# Reading a nanobody interface: mutations against a DUF3499 family protein

The surface covered here belongs to a DUF3499 family protein from Cryobacterium, and the sequence used may be only one domain of it. It mixes two kinds of chemistry: apolar and aromatic side chains, largely from strands, and positively charged arginines and a lysine, with histidines among them. The binder is a nanobody, a single antibody domain that reaches its target mainly through three loops, CDR1, CDR2 and CDR3.

Target sequence: MTFRPCSRVACLEPSVATLTFDYGESLAVLGPLSGRKEPHSFDLCSRHAERTSAPQGWQLMRHRFVADDPDSPR

Starting binder sequence: QVQLVESGGGLVQAGGSLRLSCAASGFTSDYYIMHWYRQAPGKEREWVAAISSRDGSTHYADSVKGRFTISRDNAKNTVYLQMNSLKPEDTAVYYCNVLRLGRGGELLDYWGQGTQVTVSA

Co-folded model of the target and the binder:
């Protein structure tokens, strides 16, 4: 429904991934775009998702998804 | 350039209240998440609360839920932590933290210097 642009300021590309957090464990998780826009997350376009990294003291987990199947589910 | 300045710490008796402030400056109006953390002597740093700059929604650690309230003033780019019903175990250095995206999409965090909160009987 609502356009979900990349959360990086001045980026107008559509988002393909969501970066979420476990604050207690200092863990950032990059996974598929969430079903809803979440206030405690960052949505990222393909370019920024590929380039993202975690700051010192954090771990980044990249949730791999199958992205090379443009065909319908069958 | 990015500066986070905490204030409001001090000595307070158990059952009392204290309000911490974190003034943020030196970064643009990017979407970011502000946090409070605390670290007691001899313990690991503990996350306390978070607030989103986009819509003001909040999350709390279970240990403080119902007693602490995080809030923000958009006009001043300042975040507060209202701490009520304080206990000796709340004694710690409280840190302000900001989590944001950098220019290339990298996740960046920034920390203040901390403010001491001491809760005595």
């Amino acid at each position: 429904m609502t356009f979900r642009p990349c959360s990086r300021v001045a980026c107008l590309e559509p988002s393909v991934a969501t970066l979420t957090f476990d604050y207690g464990e200092s863990l950032a998780v990059l996974g598929p775009l969430s079903g809803r826009k979440e206030p405690h997350s960052f949505d990222l376009c393909s370019r920024h998702a590929e380039r993202t990294s975690a700051p010192q003291g954090w771990q980044l987990m990249r949730h791999r998804f199958v992205a090379d199947d443009p065909d319908s589910p069958r | 350039q990015v500066q986070l300045v905490e204030s409001g710490g001090g000595l307070v008796q158990a059952g009392g209240s204290l309000r911490l402030s974190c003034a943020a400056s030196g970064f643009t109006s990017d979407y970011y998440i502000m946090h409070w953390y605390r670290q007691a002597p001899g313990k690991e740093r503990e996350w306390v609360a978070a607030i989103s700059s986009r819509d003001g929604s909040t999350h709390y650690a279970d240990s403080v839920k119902g007693r602490f309230t995080i809030s923000r003033d958009n006009a001043k780019n300042t975040v507060y932590l209202q701490m009520n019903s304080l206990k000796p175990e709340d004694t710690a250095v409280y840190y302000c933290n900001v989590l944001r995206l950098g220019r290339g999409g990298e996740l960046l965090d920034y920390w203040g210097q901390g403010t001491q909160v001491t809760v005595s009987a």

Residues are numbered sequentially along each chain, not by an antibody scheme. Every structure here, and every gain, loss or tie, is a computed estimate, not a measurement.

In the starting model, the binder's I33 (CDR1) and its L99, L101 and L107 (CDR3) cover the target's apolar patch, which includes F21, F42 and L44. H35, W47 and A50 lie against the target's Y23. In CDR2, S57 hydrogen-bonds to the target's H40, while R54 sits near K37, positive beside positive. In CDR3, the backbones of R103 and G105 hydrogen-bond to the target's R8 and T52.

Each variant is compared with the parent sequence, the best design so far. A variant predicted to do better becomes the new parent.

## R103Q/G104R

If R103Q and G104R are made in CDR3, the binder is predicted to bind the target about equally well, so the parent sequence stays. R103 touches the target's R8 and hydrogen-bonds to it through its backbone; Q103 does both as well, without the like charge. G104 only grazes H48 and R51, and R104 adds no more than a slight touch on T52. One positive charge leaves the loop and another arrives next door, which may be why little changes.

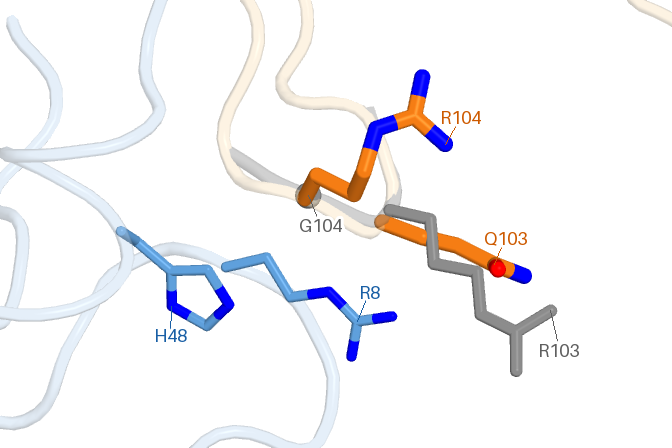
Close-up of R103Q and G104R, with the old side chains gray, the new ones orange, and the target's R8 and H48 blue. Only one of the repeated predictions is pictured each time, with dashes for its possible hydrogen bonds; some don't hold up in repeat predictions, and the text doesn't count them.

## A50P/G104W

In the A50P/G104W variant, which changes CDR2 and CDR3, the bond with the target is modelled as stronger than in the parent sequence, and both mutations are carried forward. A50 touches the target's Y23; P50 touches Y23 and H40. G104 has little contact, whereas W104 lies against R51, and the binder's H35 gains a hydrogen bond to Y23. The larger side chains probably help by covering more of the target, but the pair doesn't show how much each contributes.

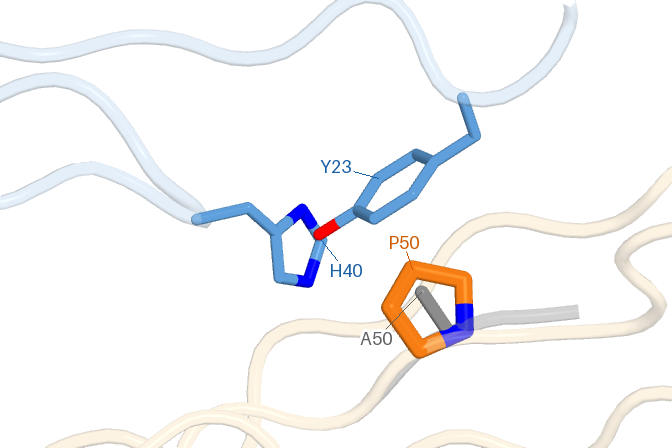
Close-up of A50P beside the target's Y23 and H40.

## D30E/G105V

When D30E in CDR1 and G105V in CDR3 are applied, contact with the target should weaken severely, and the parent sequence stays. D30 touches the target's V9, and G105 hydrogen-bonds to T52 through its backbone. The variant's modelled placement is too uncertain to supply new contacts. D30E keeps the negative charge, while G105V adds a branched side chain where there was none; crowding at 105 is a possible cause, though the pair leaves it unproven.

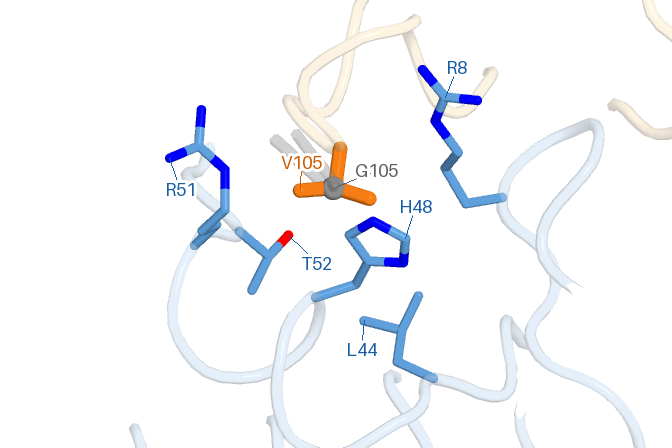
Close-up of G105V, with the target's R8, L44, H48, R51 and T52.

## T58V/G105K

If T58V in CDR2 and G105K in CDR3 are made, the binder is expected to bind the target far worse, and the parent sequence stays. T58 only brushes the target's H40, and V58 is similar in size but less polar. G105 again offers its backbone hydrogen bond to T52. No reliable placement emerges for the variant. K105 would bring a long, positive side chain to a region that already holds the target's R51, so repulsion may contribute.

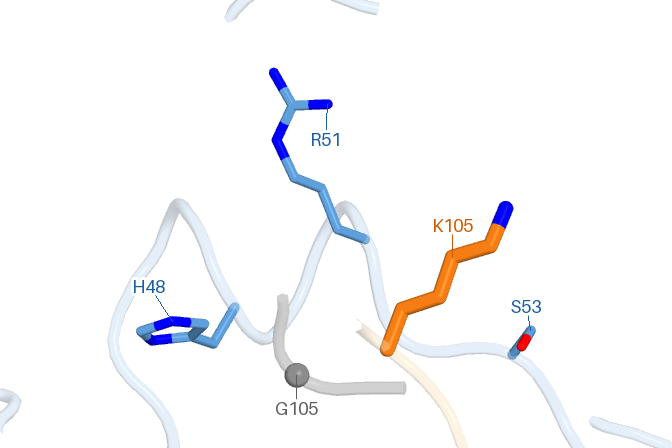
Close-up of G105K near the target's H48, R51 and S53.

## H35L/E106Y

In the H35L/E106Y variant, the bond with the target is computed to be much weaker than in the parent sequence, which is kept. H35, in CDR1, both touches the target's Y23 and hydrogen-bonds to it; L35 keeps only the touch. In CDR3, E106 has slight contact with T52 and S53, while Y106 rests on R51. New contacts also form in CDR2, from S52 to P39 and from R54 to S7, yet they don't rescue the prediction. Leucine's side chain cannot hydrogen-bond, so the lost link to Y23 is a likely part of the cost.

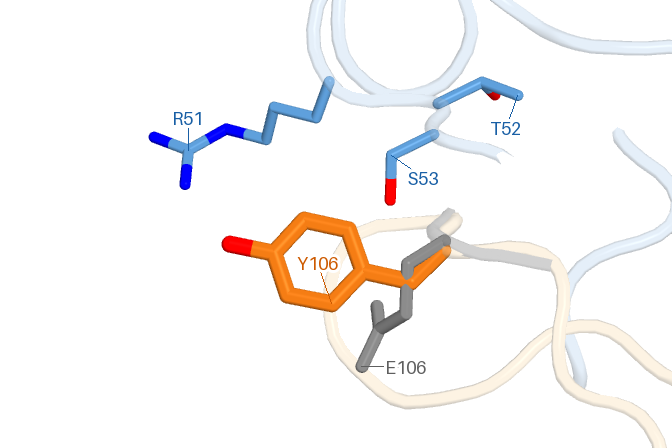
Close-up of E106Y with the target's R51, T52 and S53.

## G105S/L107N

When G105S and L107N are applied in CDR3, contact with the target should weaken, by a plain margin but not a drastic one, and the parent sequence stays. G105's backbone bonds to the target's T52; S105's backbone bonds to R8 instead. L107 covers F21, F42 and P55 and shares a backbone hydrogen bond with S53, but N107 holds no lasting contact. Asparagine is polar, so it is probably a poor replacement against this apolar patch.

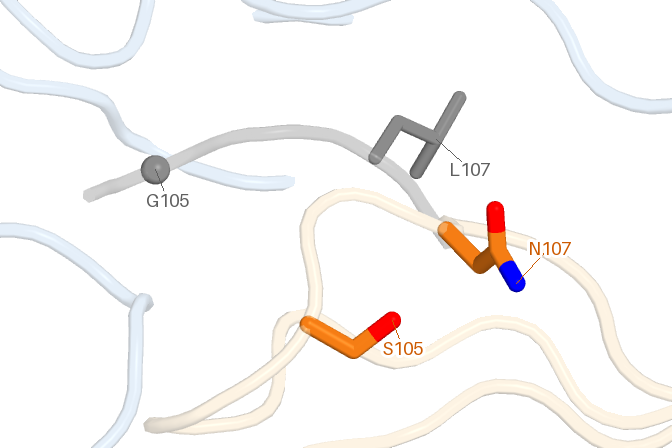
Close-up of L107N and G105S, the old binder laid onto the new pose, with no target residue near enough to be drawn.

## L99I/L101I

If L99I and L101I are made in CDR3, the binder is predicted to bind the target better, and both mutations are carried forward. L99 touches the target's F21 and W58; I99 touches F21 and F42. L101 covers S7, R8, F42 and L44, and I101 keeps all but S7. Nearby, L107 loses its touch on F42 and D109 its touch on P55. The apolar character is preserved, but the contacts don't explain the gain.

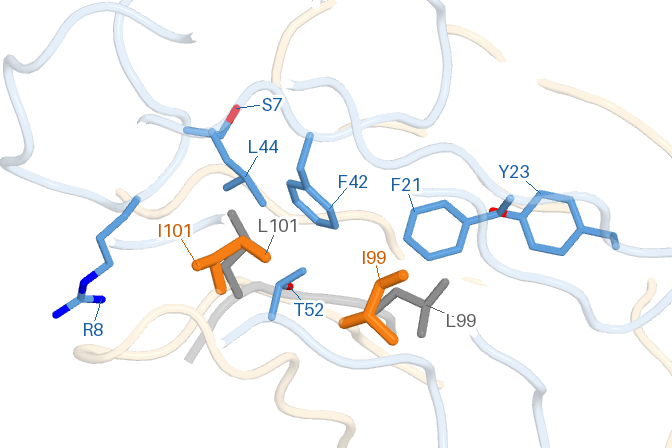
Close-up of L101I and L99I among the target's S7, R8, F21, Y23, F42, L44 and T52.

## T58L/D109Y

In the T58L/D109Y variant, the bond with the target is modelled as far weaker than in the parent sequence, which remains in place. T58, in CDR2, only skims the target's H40, and D109, in CDR3, rests on Q56. The model gives no trustworthy placement for L58 or Y109. Both mutations install a bulkier, less charged or less polar side chain, and poor fit is a reasonable suspicion, but nothing here separates the two.

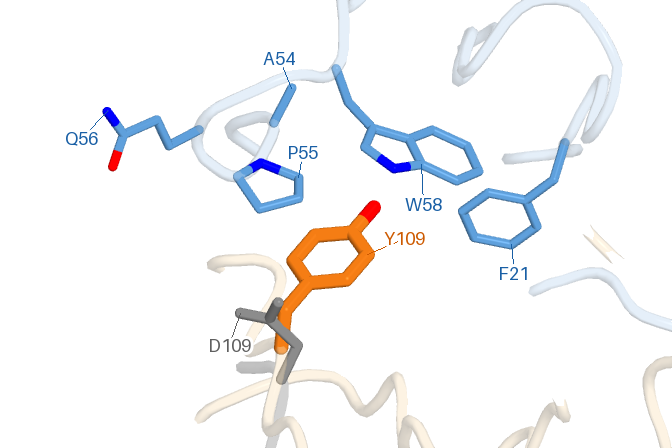
Close-up of D109Y with the target's F21, A54, P55, Q56 and W58.

## R54E/R100F

When R54E in CDR2 and R100F in CDR3 are applied, contact with the target should strengthen, and both mutations are carried forward. R54 sits near the target's K37 with the same charge; E54 forms a salt bridge with it. R100 and F100 alike make only marginal contact with F42. The binder's H59 gains contacts with Y23 and H40, while S57 loses its backbone hydrogen bond to H40. Relief of the repulsion at K37 is a plausible source of the gain, although R100F may share in it.

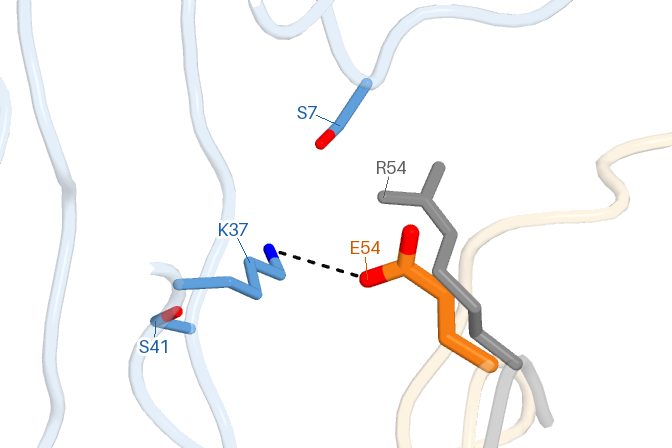
Close-up of R54E near the target's S7, K37 and S41.

## S29M/G102S

If S29M in CDR1 and G102S in CDR3 are made, the binder is expected to bind the target far worse, and the parent sequence stays. S29 has only slight contact with the target's S7 and V9, whereas G102 hydrogen-bonds to R8 through its backbone. The variant has no dependable placement, so the fate of that bond is unknown. Both mutations enlarge a small residue, and either could be the one that doesn't fit.

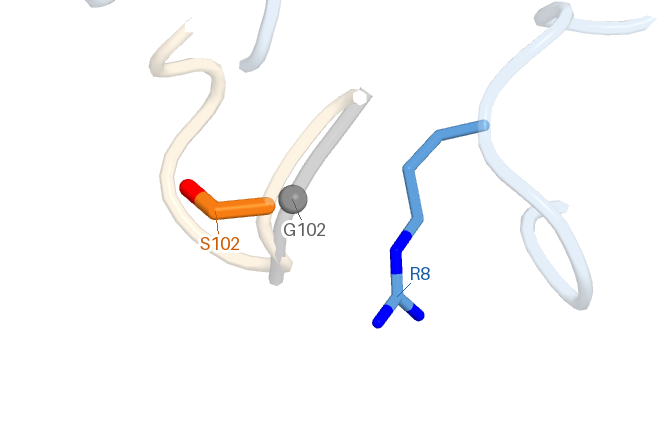
Close-up of G102S beside the target's R8.

## S57T/G102S

In the S57T/G102S variant, the bond with the target is computed to be much weaker than in the parent sequence, which is retained. T57, in CDR2, improves on S57's light contact: it rests on the target's P39 and H40 and adds a backbone hydrogen bond to H40. S102, however, only grazes R8, without G102's backbone bond. E54 also loses its salt bridge with K37. The lost bonds probably outweigh what T57 gains, but the result belongs to the pair.

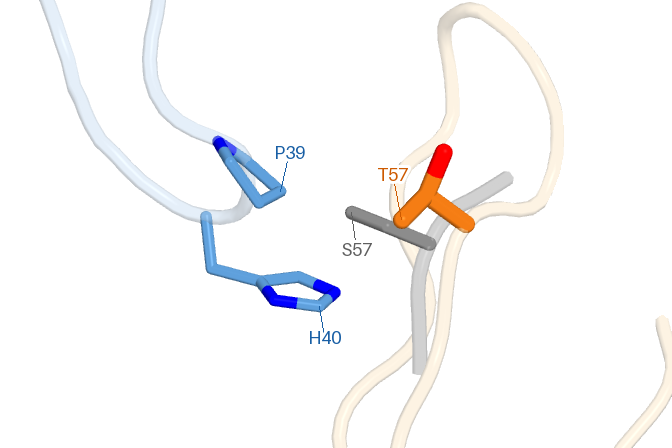
Close-up of S57T with the target's P39 and H40.

## E54G/L107V

When E54G in CDR2 and L107V in CDR3 are applied, contact with the target should strengthen, and both mutations are carried forward. E54's salt bridge with the target's K37 disappears, since G54 has no side chain to make it. L107 covers F21, F42 and P55; V107 covers S53 and P55 and keeps the backbone hydrogen bond to S53. H59 loses its contacts with Y23 and H40, while Y31 now touches F42 and W104 touches R51. The tally of contacts doesn't account for the improvement.

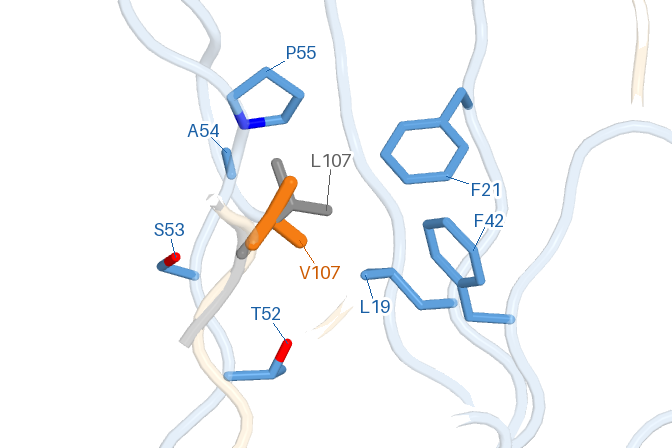
Close-up of L107V with the target's L19, F21, F42, T52, S53, A54 and P55.

## R103Y/E106L

If R103Y and E106L are made in CDR3, the binder is predicted to bind the target worse, and the parent sequence stays. R103 hydrogen-bonds to the target's H48 through its backbone; Y103 gives that up and rests on R8. E106 and L106 make the same slight contacts with R51, T52 and S53. E106L also removes a negative charge close to the positive R51, which may cost some attraction, but the two mutations can't be told apart.

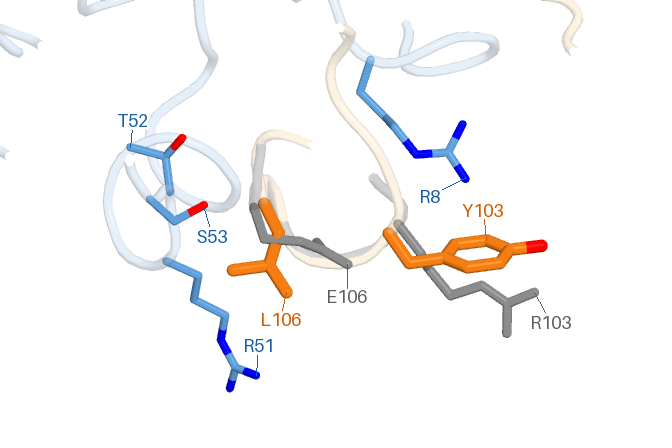
Close-up of R103Y and E106L with the target's R8, R51, T52 and S53.

## I33Q/V107H

In the I33Q/V107H variant, the bond with the target is modelled as far weaker than in the parent sequence, which stays. I33, in CDR1, covers the target's F21, H40 and F42, and V107, in CDR3, covers S53 and P55. No firm placement is found for the variant. Both mutations put a polar side chain where an apolar one makes contact, a probable reason for the loss.

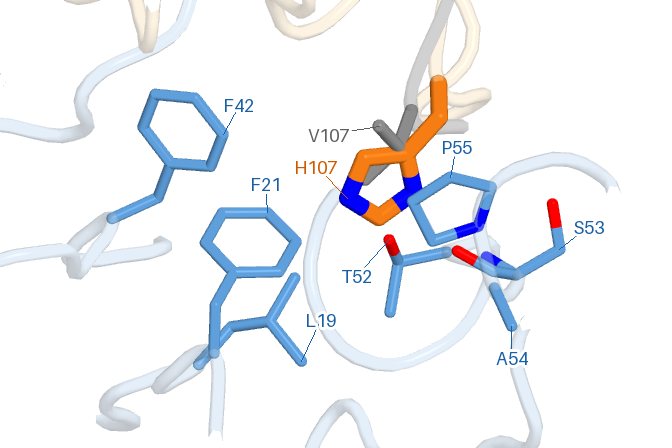
Close-up of V107H with the target's L19, F21, F42, T52, S53, A54 and P55.

## I33A/G105A

When I33A in CDR1 and G105A in CDR3 are applied, contact with the target should weaken severely, and the parent sequence stays. I33 covers F21, H40 and F42 on the target, and G105's backbone bonds to T52. The new placement is too doubtful to read. Alanine is apolar but much smaller than isoleucine, so A33 would probably cover less of the patch; even the small side chain added at 105 may also matter.

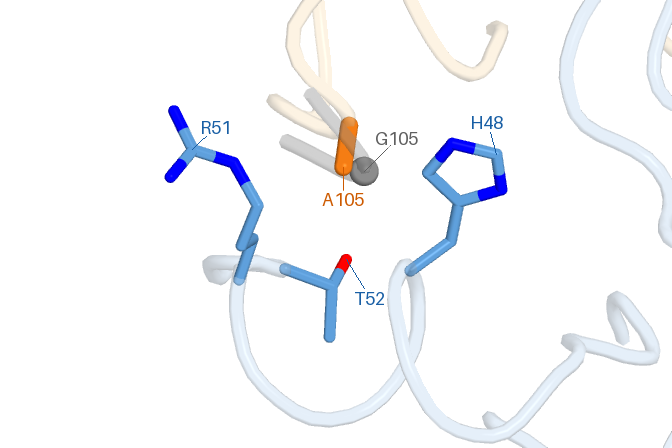
Close-up of G105A with the target's H48, R51 and T52.

## P50Y/G105F

If P50Y in CDR2 and G105F in CDR3 are made, the binder is expected to bind the target far worse, and the parent sequence stays. P50 lies compactly against the target's Y23 and H40, and G105 keeps its backbone bond to T52. The variant yields no credible placement. Two large aromatic rings arrive at once, and there may simply be no room for them.

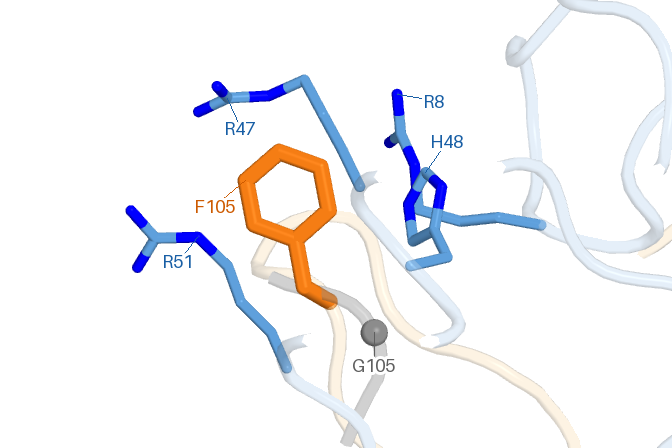
Close-up of G105F near the target's R8, R47, H48 and R51.

## P50L/F100V

In the P50L/F100V variant, the bond with the target is computed to be weaker than in the parent sequence, which is kept. L50 touches the target's Y23 and H40, as P50 does, and adds P39. F100 and V100 both just skim F42. Elsewhere, S52 loses its side-chain hydrogen bonds to H40, and W104 loses R51. Those losses may outweigh the extra apolar contact.

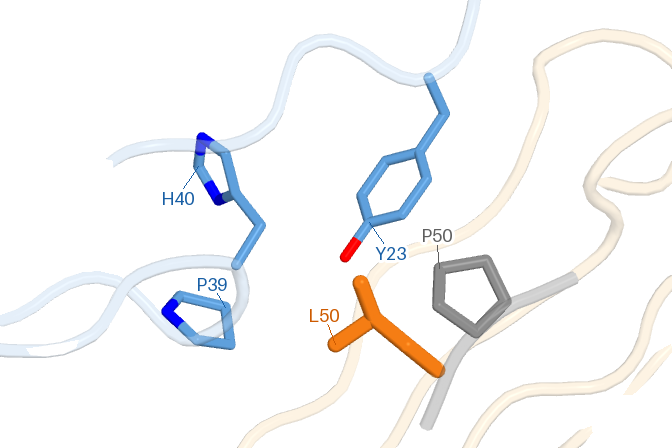
Close-up of P50L with the target's Y23, P39 and H40.

## I101V/G105K

When I101V and G105K are applied in CDR3, contact with the target should weaken severely, and the parent sequence stays. V101 still covers the target's R8, F42 and L44, and its backbone bonds to V9 instead of R8. G105 gives up its backbone bond to T52, and K105 lies against R51. W104 loses its own contact with R51. Two positive charges side by side probably repel, though I101V could add to the loss.

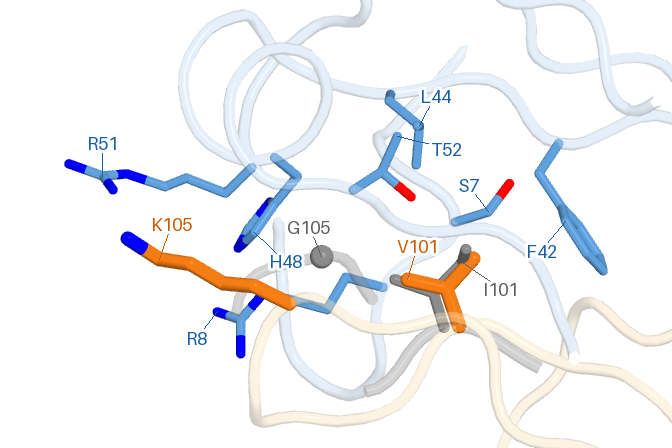
Close-up of I101V and G105K with the target's S7, R8, F42, L44, H48, R51 and T52.

## Y31F/F100V

If Y31F in CDR1 and F100V in CDR3 are made, the binder is predicted to bind the target about equally well, and the parent sequence stays. Y31 and F31 both rest on the target's S7 and F42, and residue 100 has only marginal contact with F42 in either form. Phenylalanine keeps tyrosine's aromatic ring and loses only the hydroxyl, which seems to matter little here.

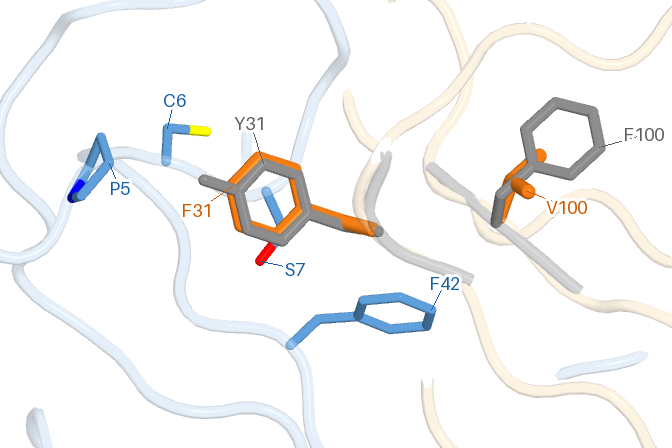
Close-up of Y31F and F100V with the target's P5, C6, S7 and F42.

## The best design

The best design overall is the E54G/L107V variant. Relative to the start it carries A50P, R54G, L99I, R100F, L101I, G104W and L107V, and it is predicted to bind far better.

Final binder sequence: QVQLVESGGGLVQAGGSLRLSCAASGFTSDYYIMHWYRQAPGKEREWVAPISSGDGSTHYADSVKGRFTISRDNAKNTVYLQMNSLKPEDTAVYYCNVIFIGRWGEVLDYWGQGTQVTVSA

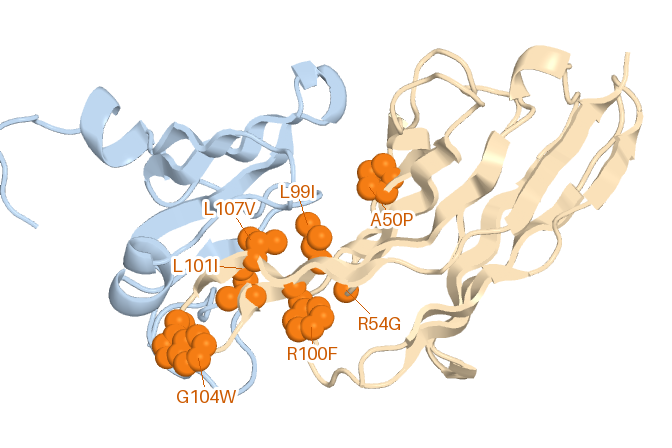
The whole final complex, with the target pale blue, the binder pale orange, and the side chains that differ from the start as orange spheres.

## What this target wants from a binder

The predictions favor an apolar core. Binder positions 33, 99, 101 and 107 face the target's F21, F42, L44 and P55, and isoleucine at the first three with valine at 107 is the best set found. Polar replacements at 33 and 107 appear only in variants that fare worse, as does the smaller alanine at 33, always alongside another mutation.

Around the target's Y23 and H40, the predictions favor a compact proline at 50, with leucine and tyrosine both appearing in weaker variants. They also favor histidine at 35, which can hydrogen-bond to Y23. Beside R51, tryptophan at 104 arrives with a gain, whereas arginine there brings none.

Glycine looks valuable at 102 and 105, where the backbone bonds to R8 and T52. Serine at 102 accompanies two large losses, and alanine, serine, valine, phenylalanine and lysine at 105 all accompany losses. Since every one of these variants carries a second mutation, this is a strong pattern, not proof.

Finally, avoid adding positive charge near K37 and R51. At 54, both steps away from arginine come with gains, first to glutamate and then to glycine, so losing the repulsion may matter more than building a salt bridge. Positions 31 and 100 look more forgiving: Y31F and F100V together change almost nothing.